# Fitting a nanobody to a YD repeat-containing protein

A surface made of β-strands and loops poses a mixed chemical problem. Its exposed nonpolar side chains need cover, while the charges and backbone groups between them need polar partners or continued access to water. Here the surface belongs to a YD repeat-containing protein from Pseudomonadota, and the binder is a nanobody. All structures and binding outcomes are computed predictions, with no laboratory measurement behind them.

Target sequence: MSPRFFLSYTGVRLPLQLVEELPEATLRNRNTWFRAEYDAQGALIRVEKIVYGEVEMTHRYTYDSELRLQEAIVTFADEEPQIMRFSEASA

Starting nanobody: QVQLQESGGGLVQAGGSLRLSCAASGSTSGINATGWYRQAPGKQRELVAVIILRETNYADSVKGRFTISRDNAKNTVYLQMDSLRPEDTAVYYCNARNLSRPDGEYWGQGTQVTVSS

The two are predicted to dock like this:
């Protein structure tokens, strides 16, 4: 699917809740934006934070067969990826 | 089991500054998101600033005036509030999360910030 672009995100949950969608043509007027990729079911699978043309941070999301978030891999530009696994229930 | 203790609230004139602190204790090793919320009388609690892993984000209403930071050695999160306005008057709450767990959210007791005109 074609990528979508956003000004920011809100809240403190993963996947990131992207807000204020931007037309691609307007990106050249900004120093910070988010690039989002979706799978065929419309689920968010990848987010890149772009700052001055460079990828500062990437999130990759994997979902289980019931479309619940199963794993997030977060990579900052010059660091090893950090992996978070999500649980369904607490004891 | 995480306990969060806010401090640094008080009365301040419009245009002034305050620095809030939130000290965390207990089983903090899984905490990967921390932030500040506020609630004014008669309003819903709203997010002010957050650190998710190393990424910071701010509410539009405070961007450029407030700065969130963290001192990992002290397990303490700060909110520096500059150019304060009467509409910043609220109880400010510290929040911490383990994003991987549904039951991994913790709150402080809140600290009052009052900005007089």
């Amino acid at each position: 699917m074609s990528p979508r672009f956003f000004l920011s995100y809100t809240g403190v949950r993963l996947p990131l809740q992207l807000v204020e969608e931007l037309p691609e043509a307007t990106l050249r007027n900004r120093n910070t934006w988010f690039r989002a990729e979706y799978d065929a079911q419309g689920a968010l699978i990848r987010v890149e934070k772009i700052v001055y043309g460079e990828v500062e941070m990437t999130h990759r999301y994997t979902y289980d067969s019931e479309l619940r978030l199963q794993e997030a891999i977060v990579t900052f530009a010059d660091e090893e990826p950090q992996i978070m696994r999500f649980s369904e229930a607490s004891a | 089991q995480v306990q969060l203790q806010e401090s640094g609230g008080g009365l301040v004139q419009a245009g002034g500054s305050l620095r809030l602190s939130c000290a965390a204790s207990g089983s903090t090793s899984g905490i990967n998101a921390t932030g500040w919320y506020r609630q004014a009388p008669g309003k819903q609690r709203e997010l002010v600033a957050v650190i998710i892993l190393r990424e910071t984000n701010y509410a539009d209403s405070v961007k450029g005036r407030f700065t969130i930071s963290r001192d990992n050695a002290k397990n303490t999160v700060y909110l520096q509030m500059d150019s304060l306005r009467p509409e910043d008057t609220a109880v400010y709450y510290c929040n911490a999360r383990n994003l991987s767990r549904p039951d991994g959210e913790y709150w402080g007791q809140g600290t009052q910030v009052t900005v007089s005109s």

Residues are numbered sequentially along each chain, without an antibody numbering scheme. In the starting model, the nanobody's CDR2 lies against the target strands around Y9 and F76, while CDR3 reaches target V12, L14 and S87. Each design is made from the best one so far, called the reference, and compared with it.

## 1. N32S and P102A

Combining N32S in CDR1 with P102A in CDR3 is predicted to be strongly deleterious. In the reference, N32 only grazes target M84 and P102 only grazes target S87, yet the variant has no reliable binding pose. Such light contacts do not explain the loss. Proline restricts the backbone, so loop shape may matter, but the two edits cannot be separated.

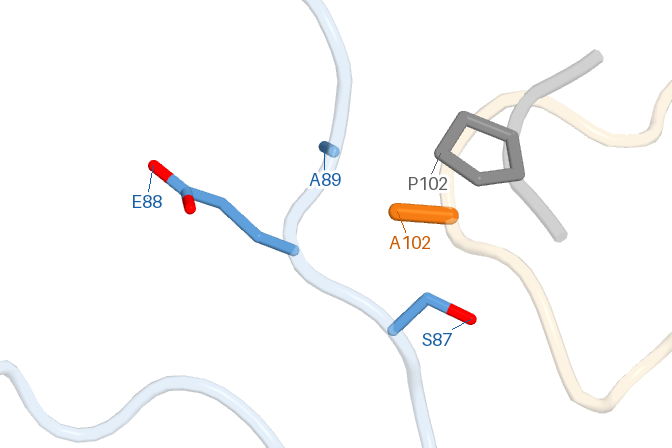
P102A near target S87, E88 and A89, with the old side chain in gray, the new one in orange and target residues in blue. Dashes in these pictures mark polar contacts in a single prediction; the description keeps to bonds found in a majority of the models.

## 2. V50Y and R54H

With V50Y and R54H, both in CDR2, the design ranks lower, and its placement on the target is uncertain. V50 normally rests against target V12, where tyrosine would need much more room. R54 lies on target F76 and forms a salt bridge with E79, a role that the shorter, mostly uncharged histidine is unlikely to fill. Either edit could be responsible.

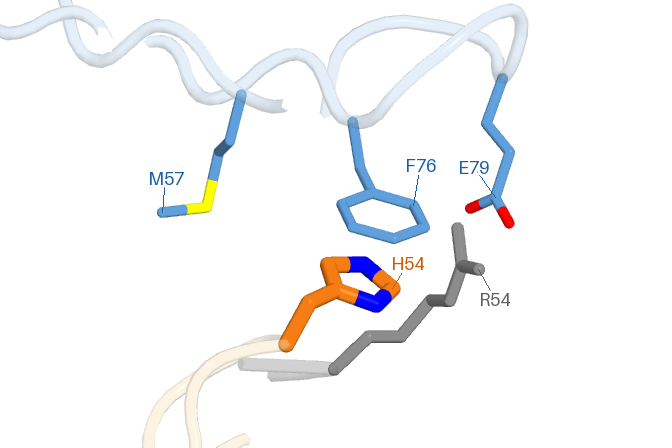
R54H beside target M57, F76 and E79.

## 3. S100W

The CDR3 edit S100W scores far below the reference. S100 holds the loop close to target S87 through hydrogen bonds involving the backbone, and the tryptophan variant finds no dependable pose. The large indole ring may not fit where the two chains approach so closely.

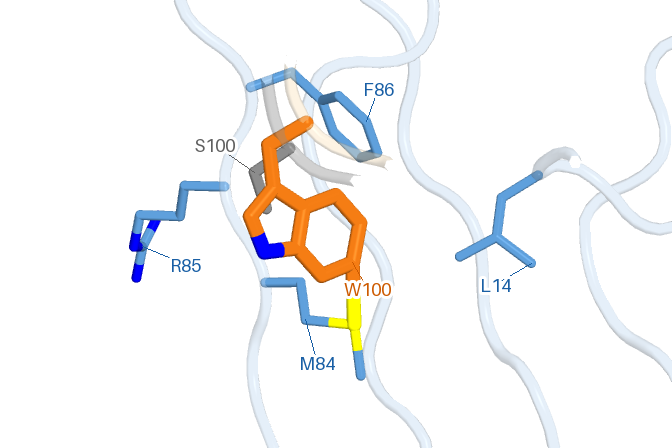
S100W with target L14, M84, R85 and F86.

## 4. I52A

I52A, in CDR2, gives a much poorer predicted binder. I52 joins its neighbor V50 in covering the target's loop residue V12, and with alanine the model no longer settles on a complex. Trimming the side chain to a methyl group probably leaves a gap in this nonpolar cluster.

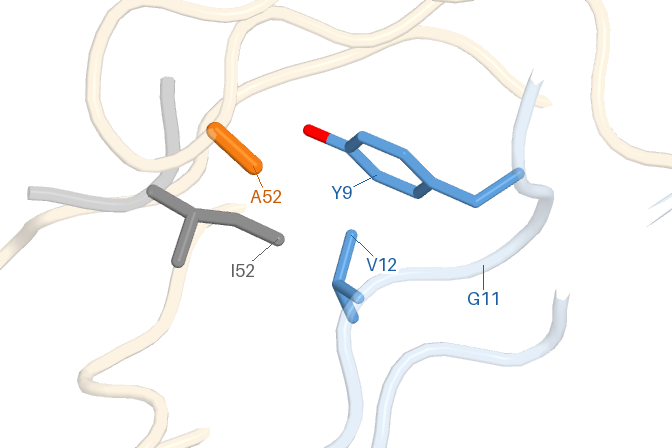
I52A beside target Y9, G11 and V12.

## 5. N57G

N57G, also in CDR2, ranks far lower. N57 hydrogen-bonds to target S8 and to the backbone of Y9, and also leans against Y9. Glycine has no side chain to do this and makes the chain more flexible, which may be why the variant cannot be placed with confidence.

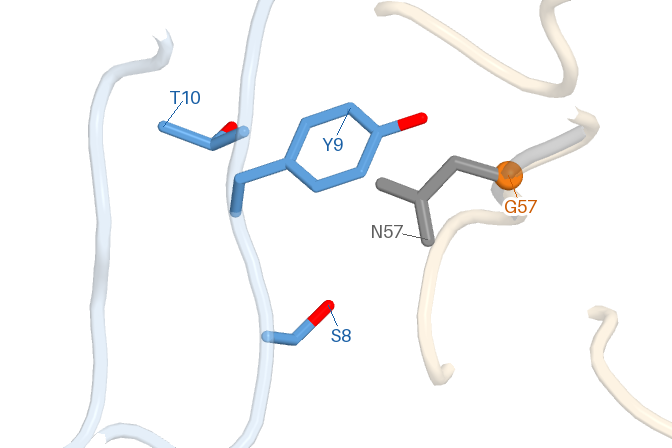
N57G laid onto the reference pose, near target S8, Y9 and T10.

## 6. V50L and L99V

Pairing V50L in CDR2 with L99V in CDR3 is predicted to be highly deleterious. V50 contacts target V12 and L99 contacts target L14 in the reference, whereas the variant's pose is unresolved. Both edits preserve nonpolar character but change length and branching, suggesting that shape matters in at least one of these places.

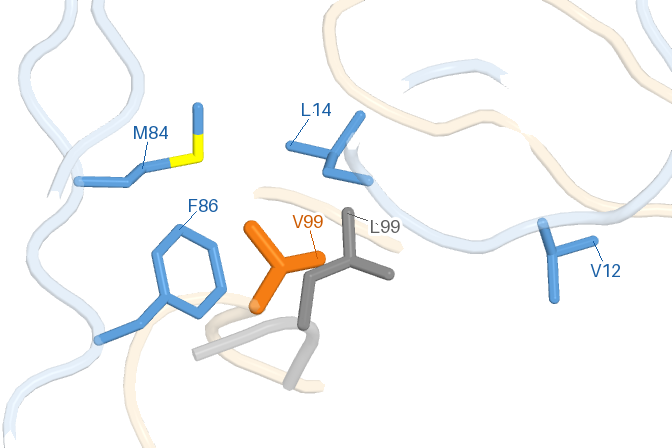
L99V among target V12, L14, M84 and F86.

## 7. S100V

S100V is predicted to be beneficial and becomes the new reference. Position 100 gives up its hydrogen bonds to target S87 and instead nestles against M84, R85 and F86. Valine offers a compact nonpolar surface to the methionine and phenylalanine, and burying these groups plausibly outweighs the lost bonds. Set beside the tryptophan result, this suggests a space that welcomes a hydrophobic group of limited size.

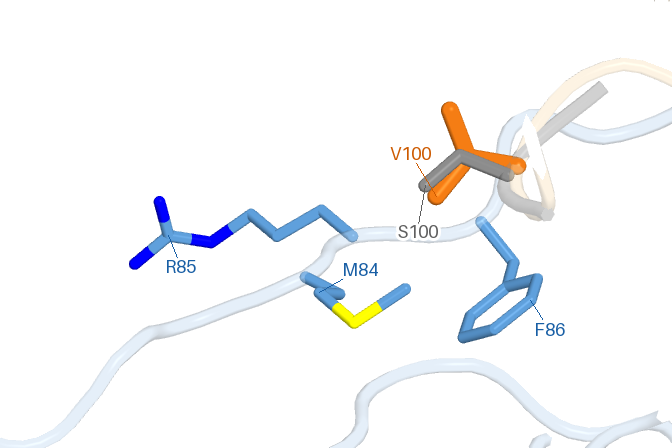
S100V against target M84, R85 and F86.

## 8. R54G and R97L

The design with R54G in CDR2 and R97L in CDR3 scores well below the reference and yields no trustworthy pose. Glycine removes the side chain that lies along target F76 and pairs with E79. Leucine replaces an arginine that touches target V12, a nonpolar neighbor that could suit it. The loss at 54 is the easier to rationalize, though this pair alone cannot assign the cause.

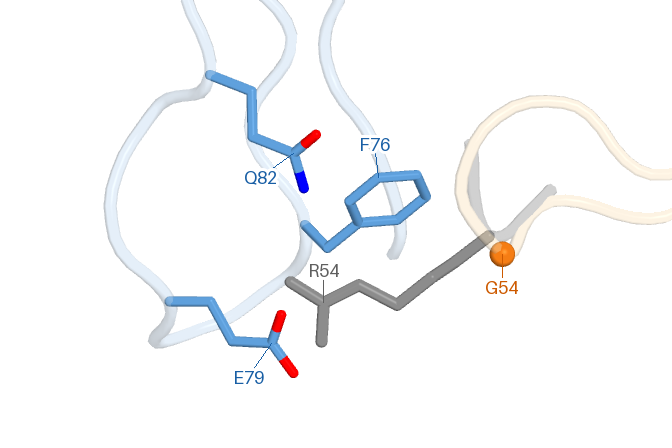
R54G laid onto the reference pose, near target F76, E79 and Q82.

## 9. N57S and L99H

Together, N57S and L99H make a far poorer predicted binder, with no well-defined complex. Serine can form hydrogen bonds but may be too short to reach the target Y9 backbone as N57 does. L99 now lies against target L14 and M84, where a polar imidazole is a less natural partner. Either mismatch could account for the result.

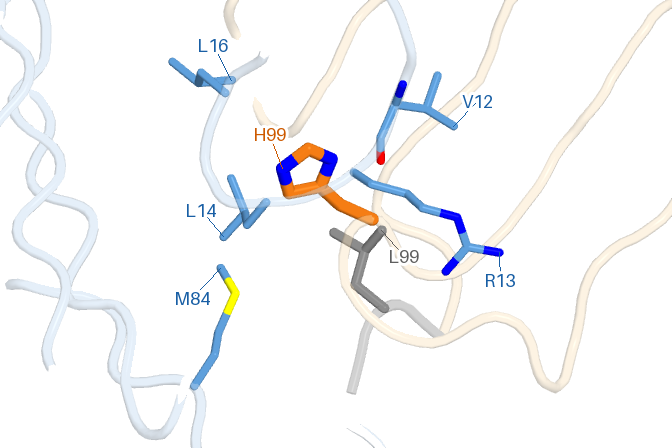
L99H among target V12, R13, L14, L16 and M84.

## 10. I52N and L53W

The adjacent CDR2 edits I52N and L53W rank much lower, leaving the binding mode undetermined. Asparagine brings a polar amide to the position that covers target V12. L53 occupies a nonpolar patch formed by target V74, F76 and M84, which tryptophan may overfill. The effects of polarity and bulk cannot be told apart here.

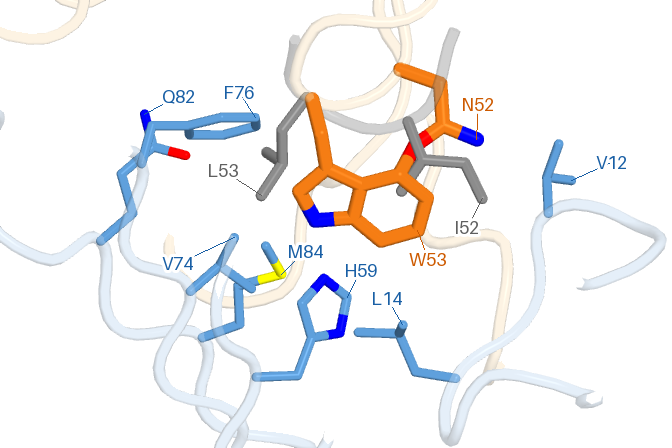
I52N and L53W with target V12, L14, V74, F76 and M84.

## 11. R97L and G104A

With R97L and G104A in CDR3, the design ranks higher, and both edits are carried forward. L97 keeps the contact with target V12 and removes a positive charge from the vicinity of target R13, which now forms a salt bridge with binder E105. In the framework, L47 gains contact with target T10, and D60 no longer sits close to the like-charged target E20.

Position 104 has no persistent target contact before or after, although alanine could stiffen the loop, so the credit remains shared. Since L97 is acceptable here, R54G looks the likelier cause of the loss in design 8.

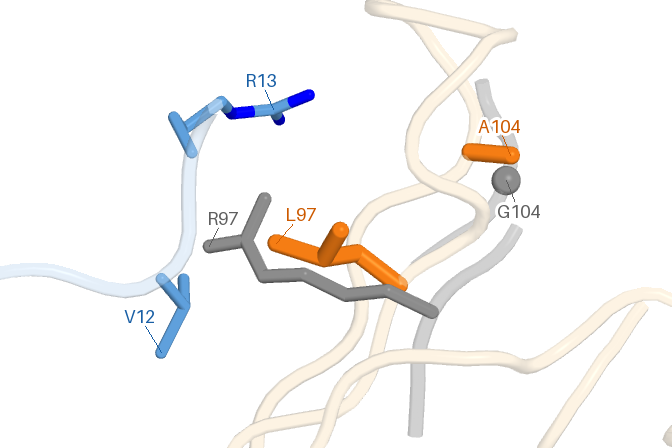
R97L and G104A with target V12 and R13.

## 12. I52V

I52V is predicted to be strongly deleterious, although it removes only one carbon. I52 touches both Y9 and V12 of the target in this reference, while valine reaches only V12. Binder E55 also loses its hydrogen bond to Y9, and D60 returns to the neighborhood of target E20. As with alanine, a shorter side chain seems unable to fill the space, and the rest of the interface shifts.

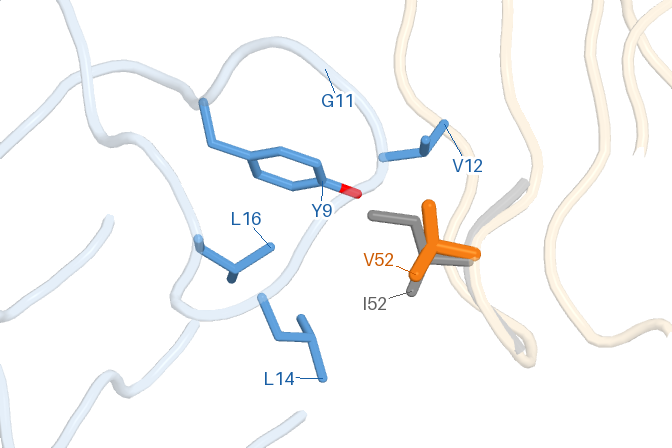
I52V among target Y9, G11, V12, L14 and L16.

## 13. A33S and T56Q

A33S in CDR1 with T56Q in CDR2 gives a better predicted binder, which becomes the reference. A33 only brushes target V12, whereas the serine hydroxyl hydrogen-bonds to its backbone. Position 56 stays peripheral, with threonine skimming target Y9 and K49 and glutamine skimming only Y9. The framework residues Y37 and L47 close in on V12, and L99 gains contact with target R13.

A polar partner for the loop backbone and fuller burial of V12 offer a plausible explanation, though neither edit is tested alone. The gain comes despite the loss of the L47 contact with target T10 and of the E55 hydrogen bond to Y9, so that bond appears dispensable.

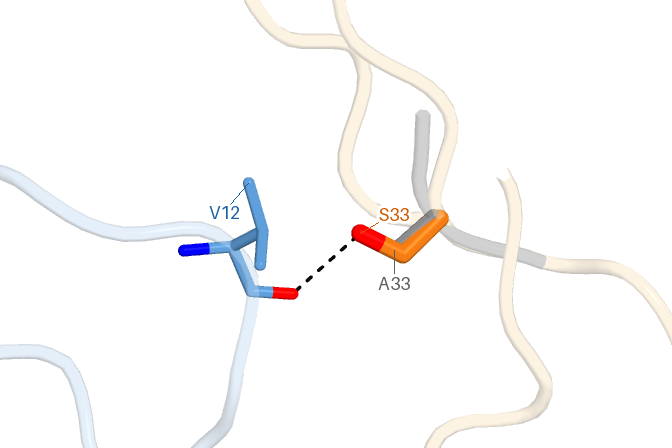
A33S beside target V12.

## 14. N57I

N57I scores far below the reference, and the model cannot dock it convincingly. Isoleucine is close to asparagine in size but cannot make its hydrogen bonds to target S8 and the Y9 backbone. Taken with the glycine and serine variants, this suggests that position 57 needs a polar group with the reach of the amide.

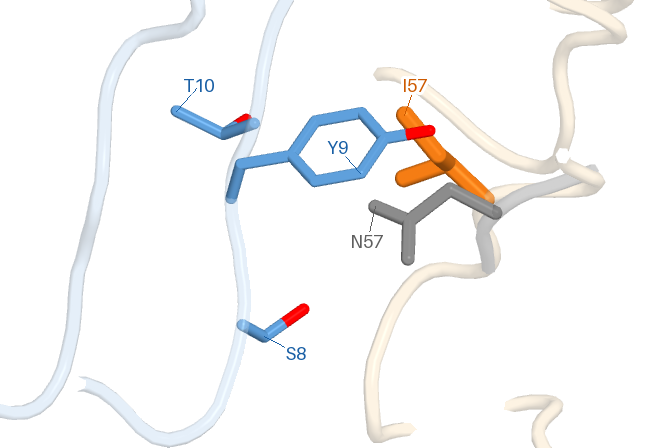
N57I laid onto the reference pose, near target S8, Y9 and T10.

## 15. R54G and E105D

Combining R54G with the CDR3 edit E105D ranks far lower, with no credible pose. Glycine again removes the contact with target F76 and the salt bridge to E79. Aspartate keeps the charge of E105 but may fall short of target R13. Every design that replaces R54 has lost ground, which points to that residue, but each has also carried a second edit.

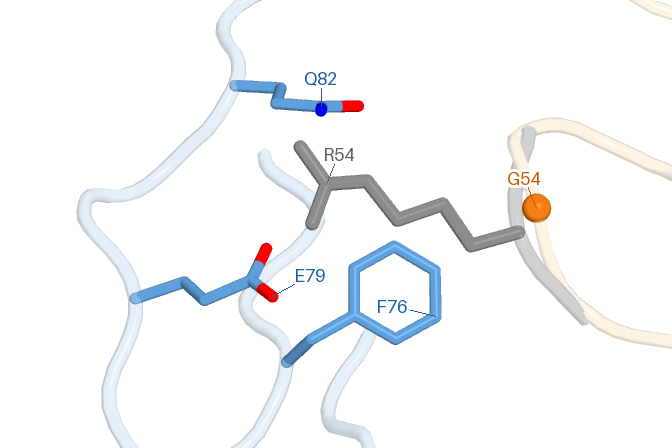
R54G laid onto the reference pose, near target F76, E79 and Q82.

## 16. I52N and L97A

I52N with L97A is a much poorer predicted binder. N52 trades the nonpolar contact with target V12 for a hydrogen bond to Y9, and A97 still touches V12 but no longer reaches R13. Binder S33 loses its bond to the V12 backbone, and L47 withdraws from G11 and V12.

New contacts do appear: E55 bonds to target Y9, L99 makes a backbone hydrogen bond with L14, and V100 touches L14. They apparently cannot compensate for the looser enclosure of V12, to which either edit may contribute.

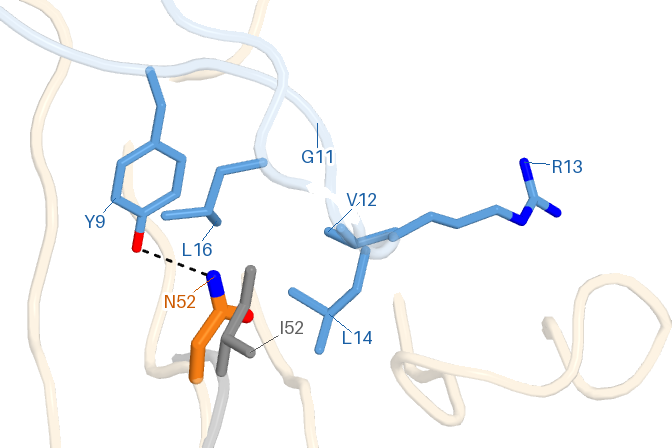
I52N among target Y9, G11, V12, R13, L14 and L16.

## What this target wants from a binder

The best design overall is design 13, which carries A33S, T56Q, R97L, S100V and G104A. It ranks far above the start, and its interface is predicted with confidence.

Final nanobody: QVQLQESGGGLVQAGGSLRLSCAASGSTSGINSTGWYRQAPGKQRELVAVIILREQNYADSVKGRFTISRDNAKNTVYLQMDSLRPEDTAVYYCNALNLVRPDAEYWGQGTQVTVSS

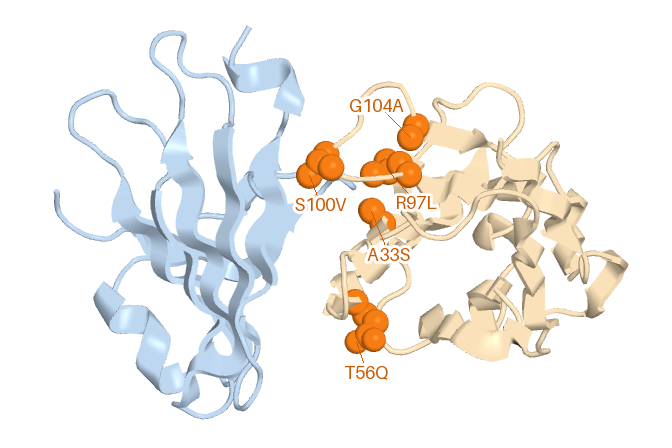
The final complex, with the target in pale blue, the nanobody in pale orange and side chains that differ from the start as orange spheres.

The predictions favor a close nonpolar enclosure of target V12, built from binder Y37, L47, V50, I52 and L97, with S33 bonding to the target backbone. Position 52 appears to need the full length of isoleucine. On the adjoining surface, they favor modest aliphatic side chains: L53 against target V74, F76 and M84, L99 against R13, L14 and M84, and V100 against M84, R85 and F86.

Around this core, the preferred design keeps the N57 amide at target S8 and Y9. It also pairs binder R54 with target E79, E55 with K49, and E105 with R13, although none of these salt bridges is tested in isolation.

The predictions argue against shortening I52, removing the amide at 57 and placing tryptophan at 100. With less certainty, because the edits come in pairs, they discourage replacing R54, enlarging V50 or L53, changing L99 and putting a polar side chain at 52. Extra hydrogen bonds are not favored when they come at the expense of the fit around V12.